# Shaping a minibinder for thioredoxin interacting protein

How can a small helical protein hold on to a surface built from strands, loops and a short helix? This site on thioredoxin interacting protein mixes aromatic and aliphatic side chains with polar groups and exposed backbone. A binder must cover the greasy parts while replacing the hydrogen bonds that displaced water leaves behind.

All structures here are computed, and every effect on binding comes from calculation rather than experiment.

Target sequence: MVVFKKIKSFEVVFTDPEKVYCSGEKVAGRVTVEVCEVTRVKAVRVLACGVAKVLWLHGSQQCKQTLEYLRYEDTLLLEDQPTGENEMVIMRPGNRYEYKFGFELPQGPLGTSFKGKYGHVDYWVKAFLDRPSQPTQETKKSFEVVDLVDINTPDLMVRFSLRFFYLGSQG

Starting binder, with 69 residues and three helices: MDFSKLTDKELKQFLFKLFLIVIQYKDKMNKETKENILKVMEELAEFYKEKGNEEDYQKVKFLIEIIKE

Co-folded model of the target and the binder:
Amino acid sequence: MVVFKKIKSFEVVFTDPEKVYCSGEKVAGRVTVEVCEVTRVKAVRVLACGVAKVLWLHGSQQCKQTLEYLRYEDTLLLEDQPTGENEMVIMRPGNRYEYKFGFELPQGPLGTSFKGKYGHVDYWVKAFLDRPSQPTQETKKSFEVVDLVDINTPDLMVRFSLRFFYLGSQG
Amino acid sequence: MDFSKLTDKELKQFLFKLFLIVIQYKDKMNKETKENILKVMEELAEFYKEKGNEEDYQKVKFLIEIIKE
């Protein structure tokens, strides 16, 4: 059998895996790593994004548009740039390595998570495992966000217009 | 609505947010909500047409088609 798997598991795990988040709430979790053999690690990093993507159709042509609601980066583990074998970060089989992360969602309006025919809004945390002379390994876990919008409110367009004009129209 | 008081960036953000609302909630909108949003979209389409902004005009026209589905 020739299976060259050095990483047994590499996962993003949320502290509250079933939670649905709102603006301003804290998203917290950890990145877990288990290895199959003694492994040198340069870094464990995270990137959290919230992105809306829409698809405009014009005749037979497609036009995609993107809006980023959230971008957060952090380095959870970093090897102190050694010039030799001293001070290397080593992971060993039989151990489970955990690195915590946490960030607050922006206070401003966020798009509600959804998937549809003409677009989607997704939120996720991606983790990166950097090893010497290896392609960076990635893993990703999605989370859900709701922006509480009563779509049938009698003053929807008045409130939408007033908020937009007050915040953006100082011309 | 007076769209002439908004910058191009502000108008593009407005249109994008309006698109998200429509594609996500059109099946949950009541008749009054659809009519109100449609009125805004028709005004915005006329605004872009008068400005000669064909690209954004076509985006508004597409959005109008979606809400009427």

Each variant makes several substitutions in the best design so far and is compared with it, so individual effects can only be inferred.

## L11Y and Y25N

Problem: How does the binder fare with L11Y and Y25N, both in its first helix?

Solution: The variant ranks lower. Tyr11 only grazes target Phe164, where leucine had no lasting contact. Asn25 still meets target Ile151, but probably covers it less well than tyrosine.

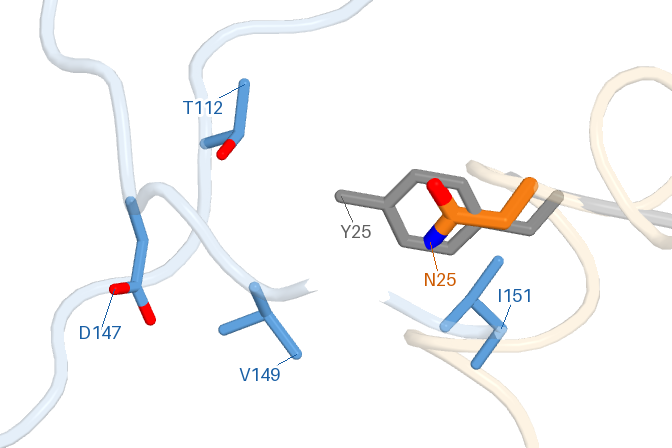
Y25N beside target Thr112, Asp147, Val149 and Ile151, with the old side chain gray, the new one orange and target residues blue. Here and below, any dashes link polar atoms that lie close in one sampled model; the text follows the consensus of the predictions, so the two can differ.

## F19L and M29S

Problem: What follows from F19L in the first helix and M29S in the loop after it?

Solution: Binding is predicted to weaken. Binder Phe19 spans target Val54, Leu55, Trp56 and Tyr118, whereas leucine reaches only Val54 and Trp56. Ser29 gives up methionine's contact with target Ile151. Both changes plausibly leave hydrophobic surface uncovered.

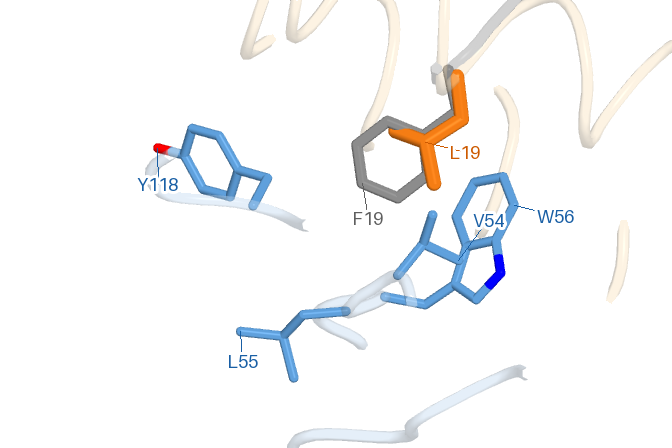
F19L with target Val54, Leu55, Trp56 and Tyr118.

## N36Q and I66Y

Problem: What do N36Q in the second helix and I66Y in the third do?

Solution: The variant is predicted to bind more tightly and becomes the best design so far. Binder Asn36 has no stable contact, but glutamine, one methylene longer, hydrogen bonds to the backbone of target Pro154, Leu156 and Met157. Tyr66 lies against target Tyr118, as isoleucine did. The amide's reach is an attractive explanation, though the ring may contribute too.

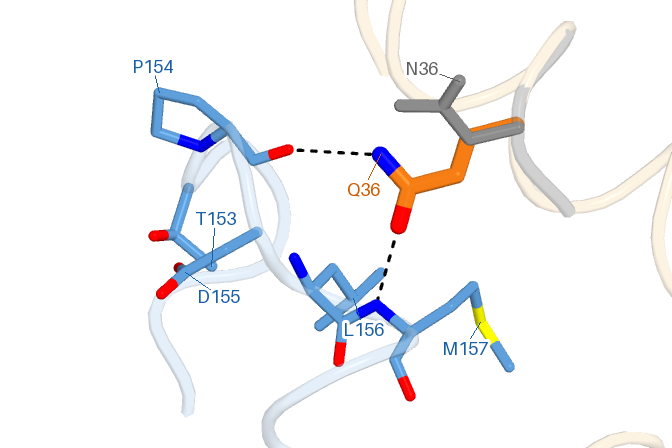
N36Q with target Thr153, Pro154, Asp155, Leu156 and Met157.

## F16Y and I37F

Problem: How do F16Y in the first helix and I37F in the second compare?

Solution: The ranking is essentially unchanged, and neither is kept. Tyr16 retains most of phenylalanine's contacts and hydrogen bonds to the backbone of target Ala52, Val54 and Gln65. Phe37 adds target Met157 to isoleucine's contact with Leu156. Losses elsewhere, or the cost of stripping water from the hydroxyl, may offset these gains.

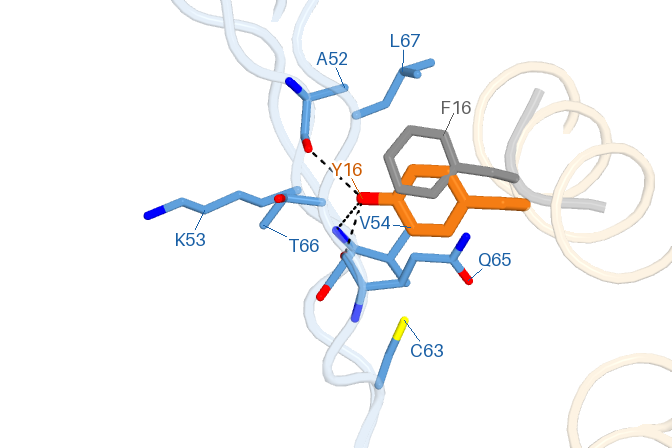
F16Y with target Ala52, Val54, Gln65, Thr66 and Leu67.

## Q24W and I37G

Problem: What happens when Q24W enlarges one side chain and I37G removes another?

Solution: The calculation strongly disfavors the pair. Trp24 touches target Thr112 as well as Phe114, but Gly37 loses target Leu156, and binder Phe14 and Lys17 leave target Phe160. Glycine may both open a cavity and loosen the second helix.

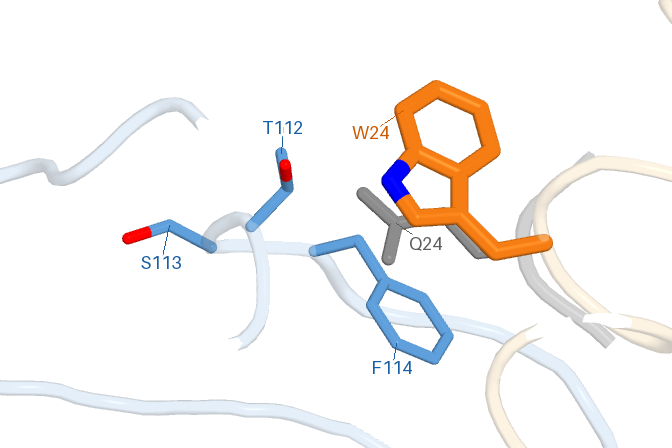
Q24W with target Thr112, Ser113 and Phe114.

## Q24E and Y25E

Problem: How are two neighboring acids, Q24E and Y25E, received in the first helix?

Solution: By the model, this variant is less likely to bind. Glu24 keeps target Phe114 and adds Thr112, while Glu25 stays against target Ile151. The contacts persist, but carboxylates are probably costly beside these nonpolar side chains.

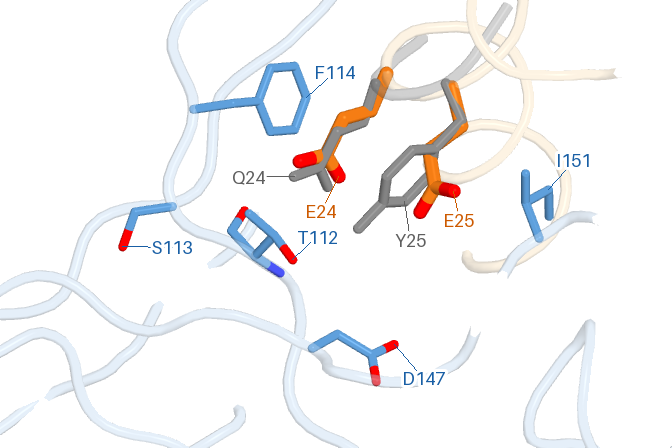
Q24E and Y25E with target Thr112, Phe114, Asp147 and Ile151.

## M29Q and Q58L

Problem: What comes of M29Q in the loop and Q58L in the third helix?

Solution: The variant ranks lower. Gln29 trades methionine's contact with target Ile151 for a hydrogen bond to the Leu156 backbone, while Leu58 remains against target His58. The binder shifts and loses contacts with target Phe164 and Phe165, which may outweigh the new bond.

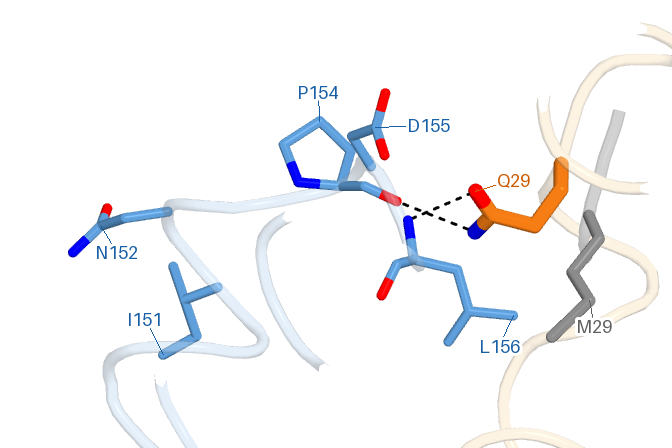
M29Q with target Ile151, Asn152, Pro154 and Leu156.

## F19Y, Q58L and F62L

Problem: How does F19Y fare alongside Q58L and F62L in the third helix?

Solution: Predicted binding is weaker. Tyr19 adds hydrogen bonds to the backbone of target Leu55 and Tyr118, and Leu58 keeps target His58. However, binder Phe62 covers target Trp56, Leu57 and Tyr118, whereas leucine only brushes Leu57. Losing that ring is a likely cost.

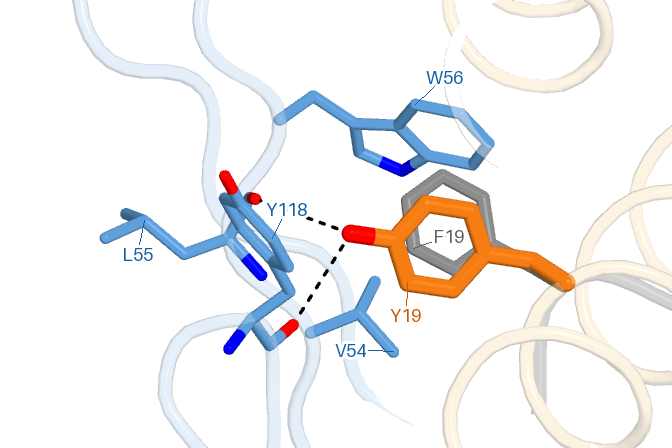
F19Y with target Val54, Leu55, Trp56 and Tyr118.

## F14Y, K28R and Q58M

Problem: What is the effect of F14Y and K28R in the first helix, with Q58M?

Solution: The calculation disfavors them. Tyr14 hydrogen bonds to the backbone of target Phe160 and reaches Phe165, but loses phenylalanine's contacts with Met157 and Phe164. Arg28 and Met58 preserve the contacts with target Asn152 and His58, respectively. The hydroxyl may displace the ring from a better position.

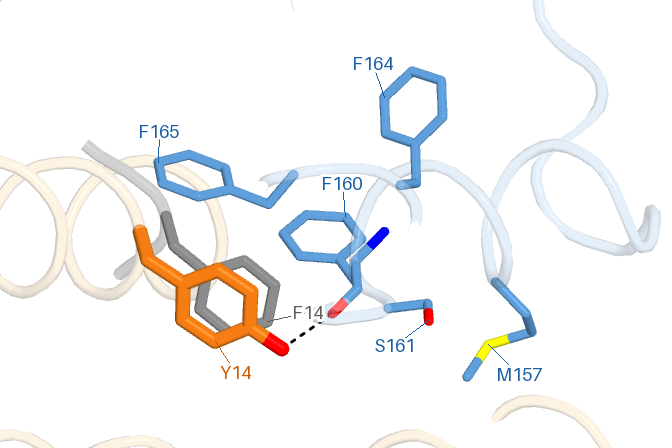
F14Y with target Met157, Phe160, Phe164 and Phe165.

## F19L and Q24E

Problem: What happens when F19L and Q24E share the first helix?

Solution: The variant is predicted to bind far more weakly. Leu19 keeps target Trp56 but loses Val54. Glu24 hydrogen bonds to the backbone of target Thr112, yet still puts a charge beside Phe114. Both substitutions appear in earlier lower-ranked variants, and their costs may add.

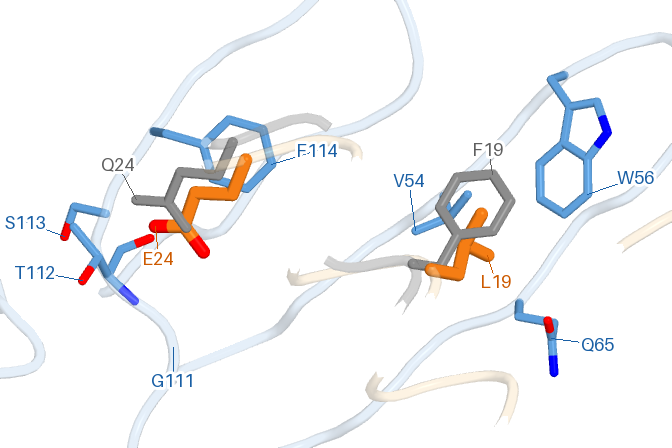
Q24E and F19L with target Val54, Trp56, Thr112 and Phe114.

## F19M and N30E

Problem: Where do F19M and the loop substitution N30E leave the design?

Solution: It ranks about the same, and neither is kept. Met19 retains target Val54 and Trp56, suggesting that a long, flexible side chain can stand in for the ring. Glu30 loses asparagine's side-chain hydrogen bond to target Asn152 but preserves the one from its backbone.

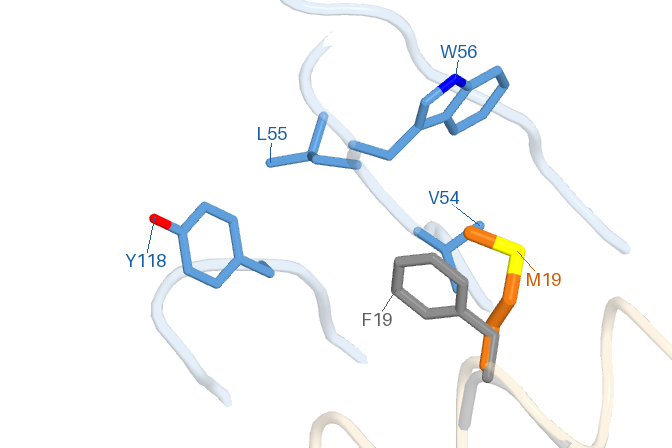
F19M with target Val54, Leu55, Trp56 and Tyr118.

## E10K, K17N and E55Q

Problem: How do three changes of charge, E10K, K17N and E55Q, play out?

Solution: The calculation favors this variant, and all three are carried forward. In the first helix, Asn17 keeps lysine's contacts with target Phe160 and Phe164 and adds a hydrogen bond to Tyr69. In the third, Gln55 rests against target Trp56, which glutamate only skimmed. Position 10 remains marginal. Neutral amides may suit these aromatic surroundings better than charges.

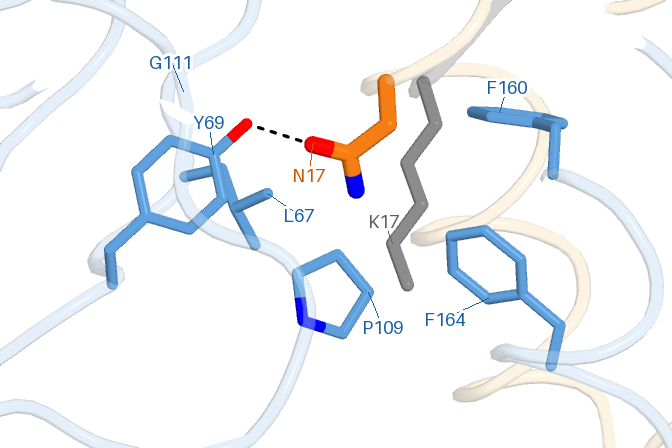
K17N with target Leu67, Tyr69, Phe160 and Phe164.

## F19S and K59M

Problem: What results from F19S together with K59M in the third helix?

Solution: The variant ranks much lower. Ser19 loses both target Val54 and Trp56. Met59 stays against target Trp56 but cannot make lysine's hydrogen bond to Gln65. The hydrophobic surface vacated at binder position 19 is the likelier problem.

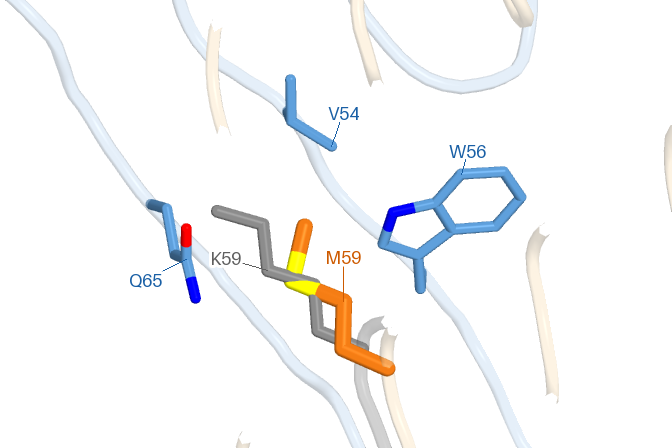
K59M with target Val54, Trp56 and Gln65.

## F14L and Y25I

Problem: What happens when F14L and Y25I make two first-helix aromatics aliphatic?

Solution: By the model, binding becomes far less likely. Leu14 keeps target Phe164 but loses Phe160 and Ser161, and Ile25 still touches target Ile151. Binder Asn17 also leaves target Tyr69 and Phe160. Hydrophobicity alone seems insufficient, and the breadth of the rings may matter.

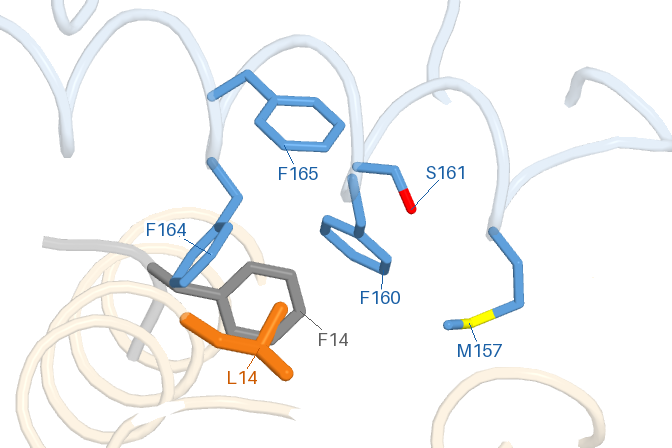
F14L with target Phe160, Ser161 and Phe164.

## K5L, Q13D and F19T

Problem: How does K5L in the opening loop combine with Q13D and F19T?

Solution: The combination is disfavored by the calculation. Leu5 gains target Phe165, Asp13 stays against target Phe164, and Thr19 keeps target Val54 and Trp56. These contacts do not explain the decline, though an acid beside a ring and a smaller residue at 19 are plausible costs.

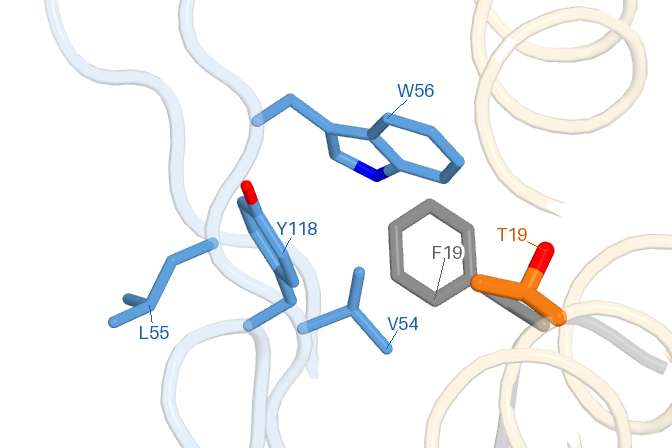
F19T with target Val54, Leu55, Trp56 and Tyr118.

## D2V, F16S and I37V

Problem: What do D2V near the amino terminus, F16S and I37V do together?

Solution: Predicted binding weakens sharply. Binder Phe16 lies across target Ala52 to Val54 and Gln65 to Leu67, whereas serine only brushes Val54 and Gln65. Val37 exchanges target Leu156 and Met157 for Phe160, and Val2 loses a faint contact with target Phe165. Uncovering the strands probably matters most.

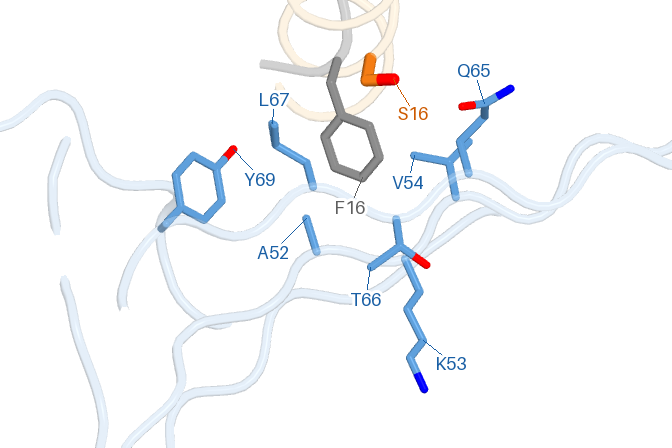
F16S with target Ala52, Val54, Gln65, Thr66 and Leu67.

## L6V and L20D

Problem: How does the binder respond to L6V in the opening loop and L20D in the first helix?

Solution: It ranks far lower, and the model cannot place it reliably on the target. Before substitution, binder Leu6 touches target Phe165, and Leu20 nestles among target Ala52, Val54, Tyr69, Phe114 and Val121. Burying a carboxylate there would be expensive, making L20D the likelier cause.

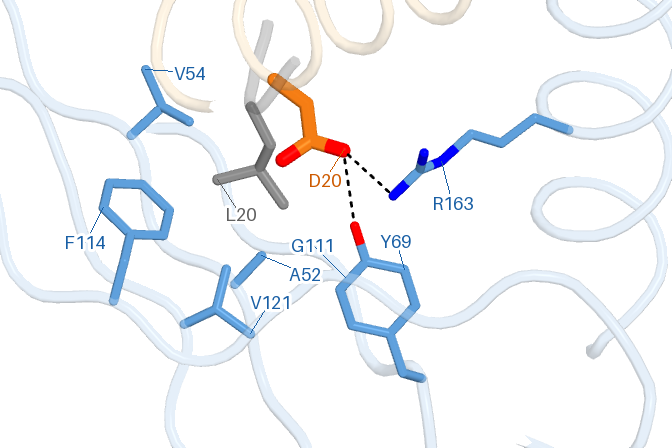
L20D with target Ala52, Val54, Tyr69, Phe114 and Val121.

## D56N and K59M

Problem: What follows from pairing D56N with K59M in the third helix?

Solution: The variant is predicted to bind more tightly, and both are kept. Asn56 hydrogen bonds to target Gln65, where aspartate had no stable contact. Met59 gives up lysine's bond to Gln65 but stays against target Trp56. The pair seems to divide lysine's two jobs between uncharged residues. This result also points to F19S as the main liability in the earlier K59M variant.

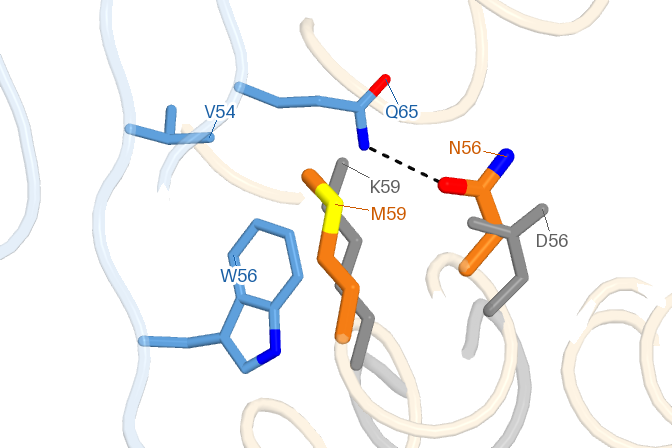
K59M and D56N with target Val54, Trp56 and Gln65.

## The resulting design

The best design overall carries E10K, K17N, N36Q, E55Q, D56N, K59M and I66Y. It ranks far above the start, and its interface is predicted with confidence.

Final sequence: MDFSKLTDKKLKQFLFNLFLIVIQYKDKMNKETKEQILKVMEELAEFYKEKGNEQNYQMVKFLIEYIKE

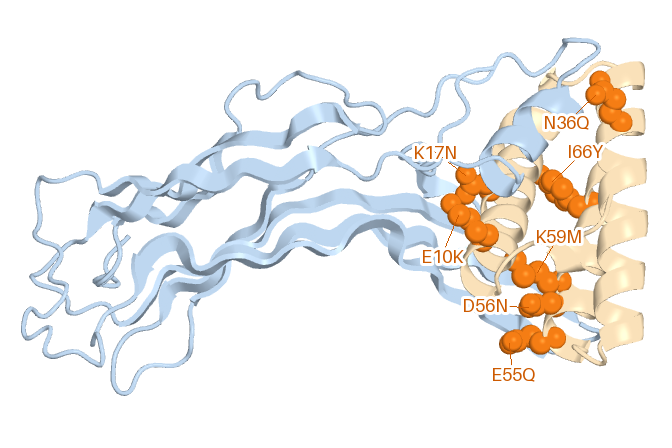
The final complex, with the target pale blue, the binder pale orange and side chains that differ from the start as orange spheres.

## What this target wants

The predictions favor a hydrophobic core along the binder's first helix: phenylalanine at 14 against target Phe160 and Phe164, an aromatic at 16 across the strands, phenylalanine or methionine at 19 against target Val54 and Trp56, and leucine at 20 near target Tyr69 and Val121. Binder Tyr25, Ile37 and Phe62 extend this cover to target Ile151, Leu156 and Trp56, respectively.

Around that core, the favored designs use neutral amides. Binder Asn17 bonds to target Tyr69, Gln36 to the backbone around target Leu156, and Asn56 to target Gln65, while binder Gln55 and Met59 lie against target Trp56.

The calculations disfavor variants that shrink binder positions 14, 16, 25, 37 or 62, put small polar residues at 19, or place acids at 20, 24 or 25. Extra hydrogen bonds do not appear to repay lost hydrophobic cover.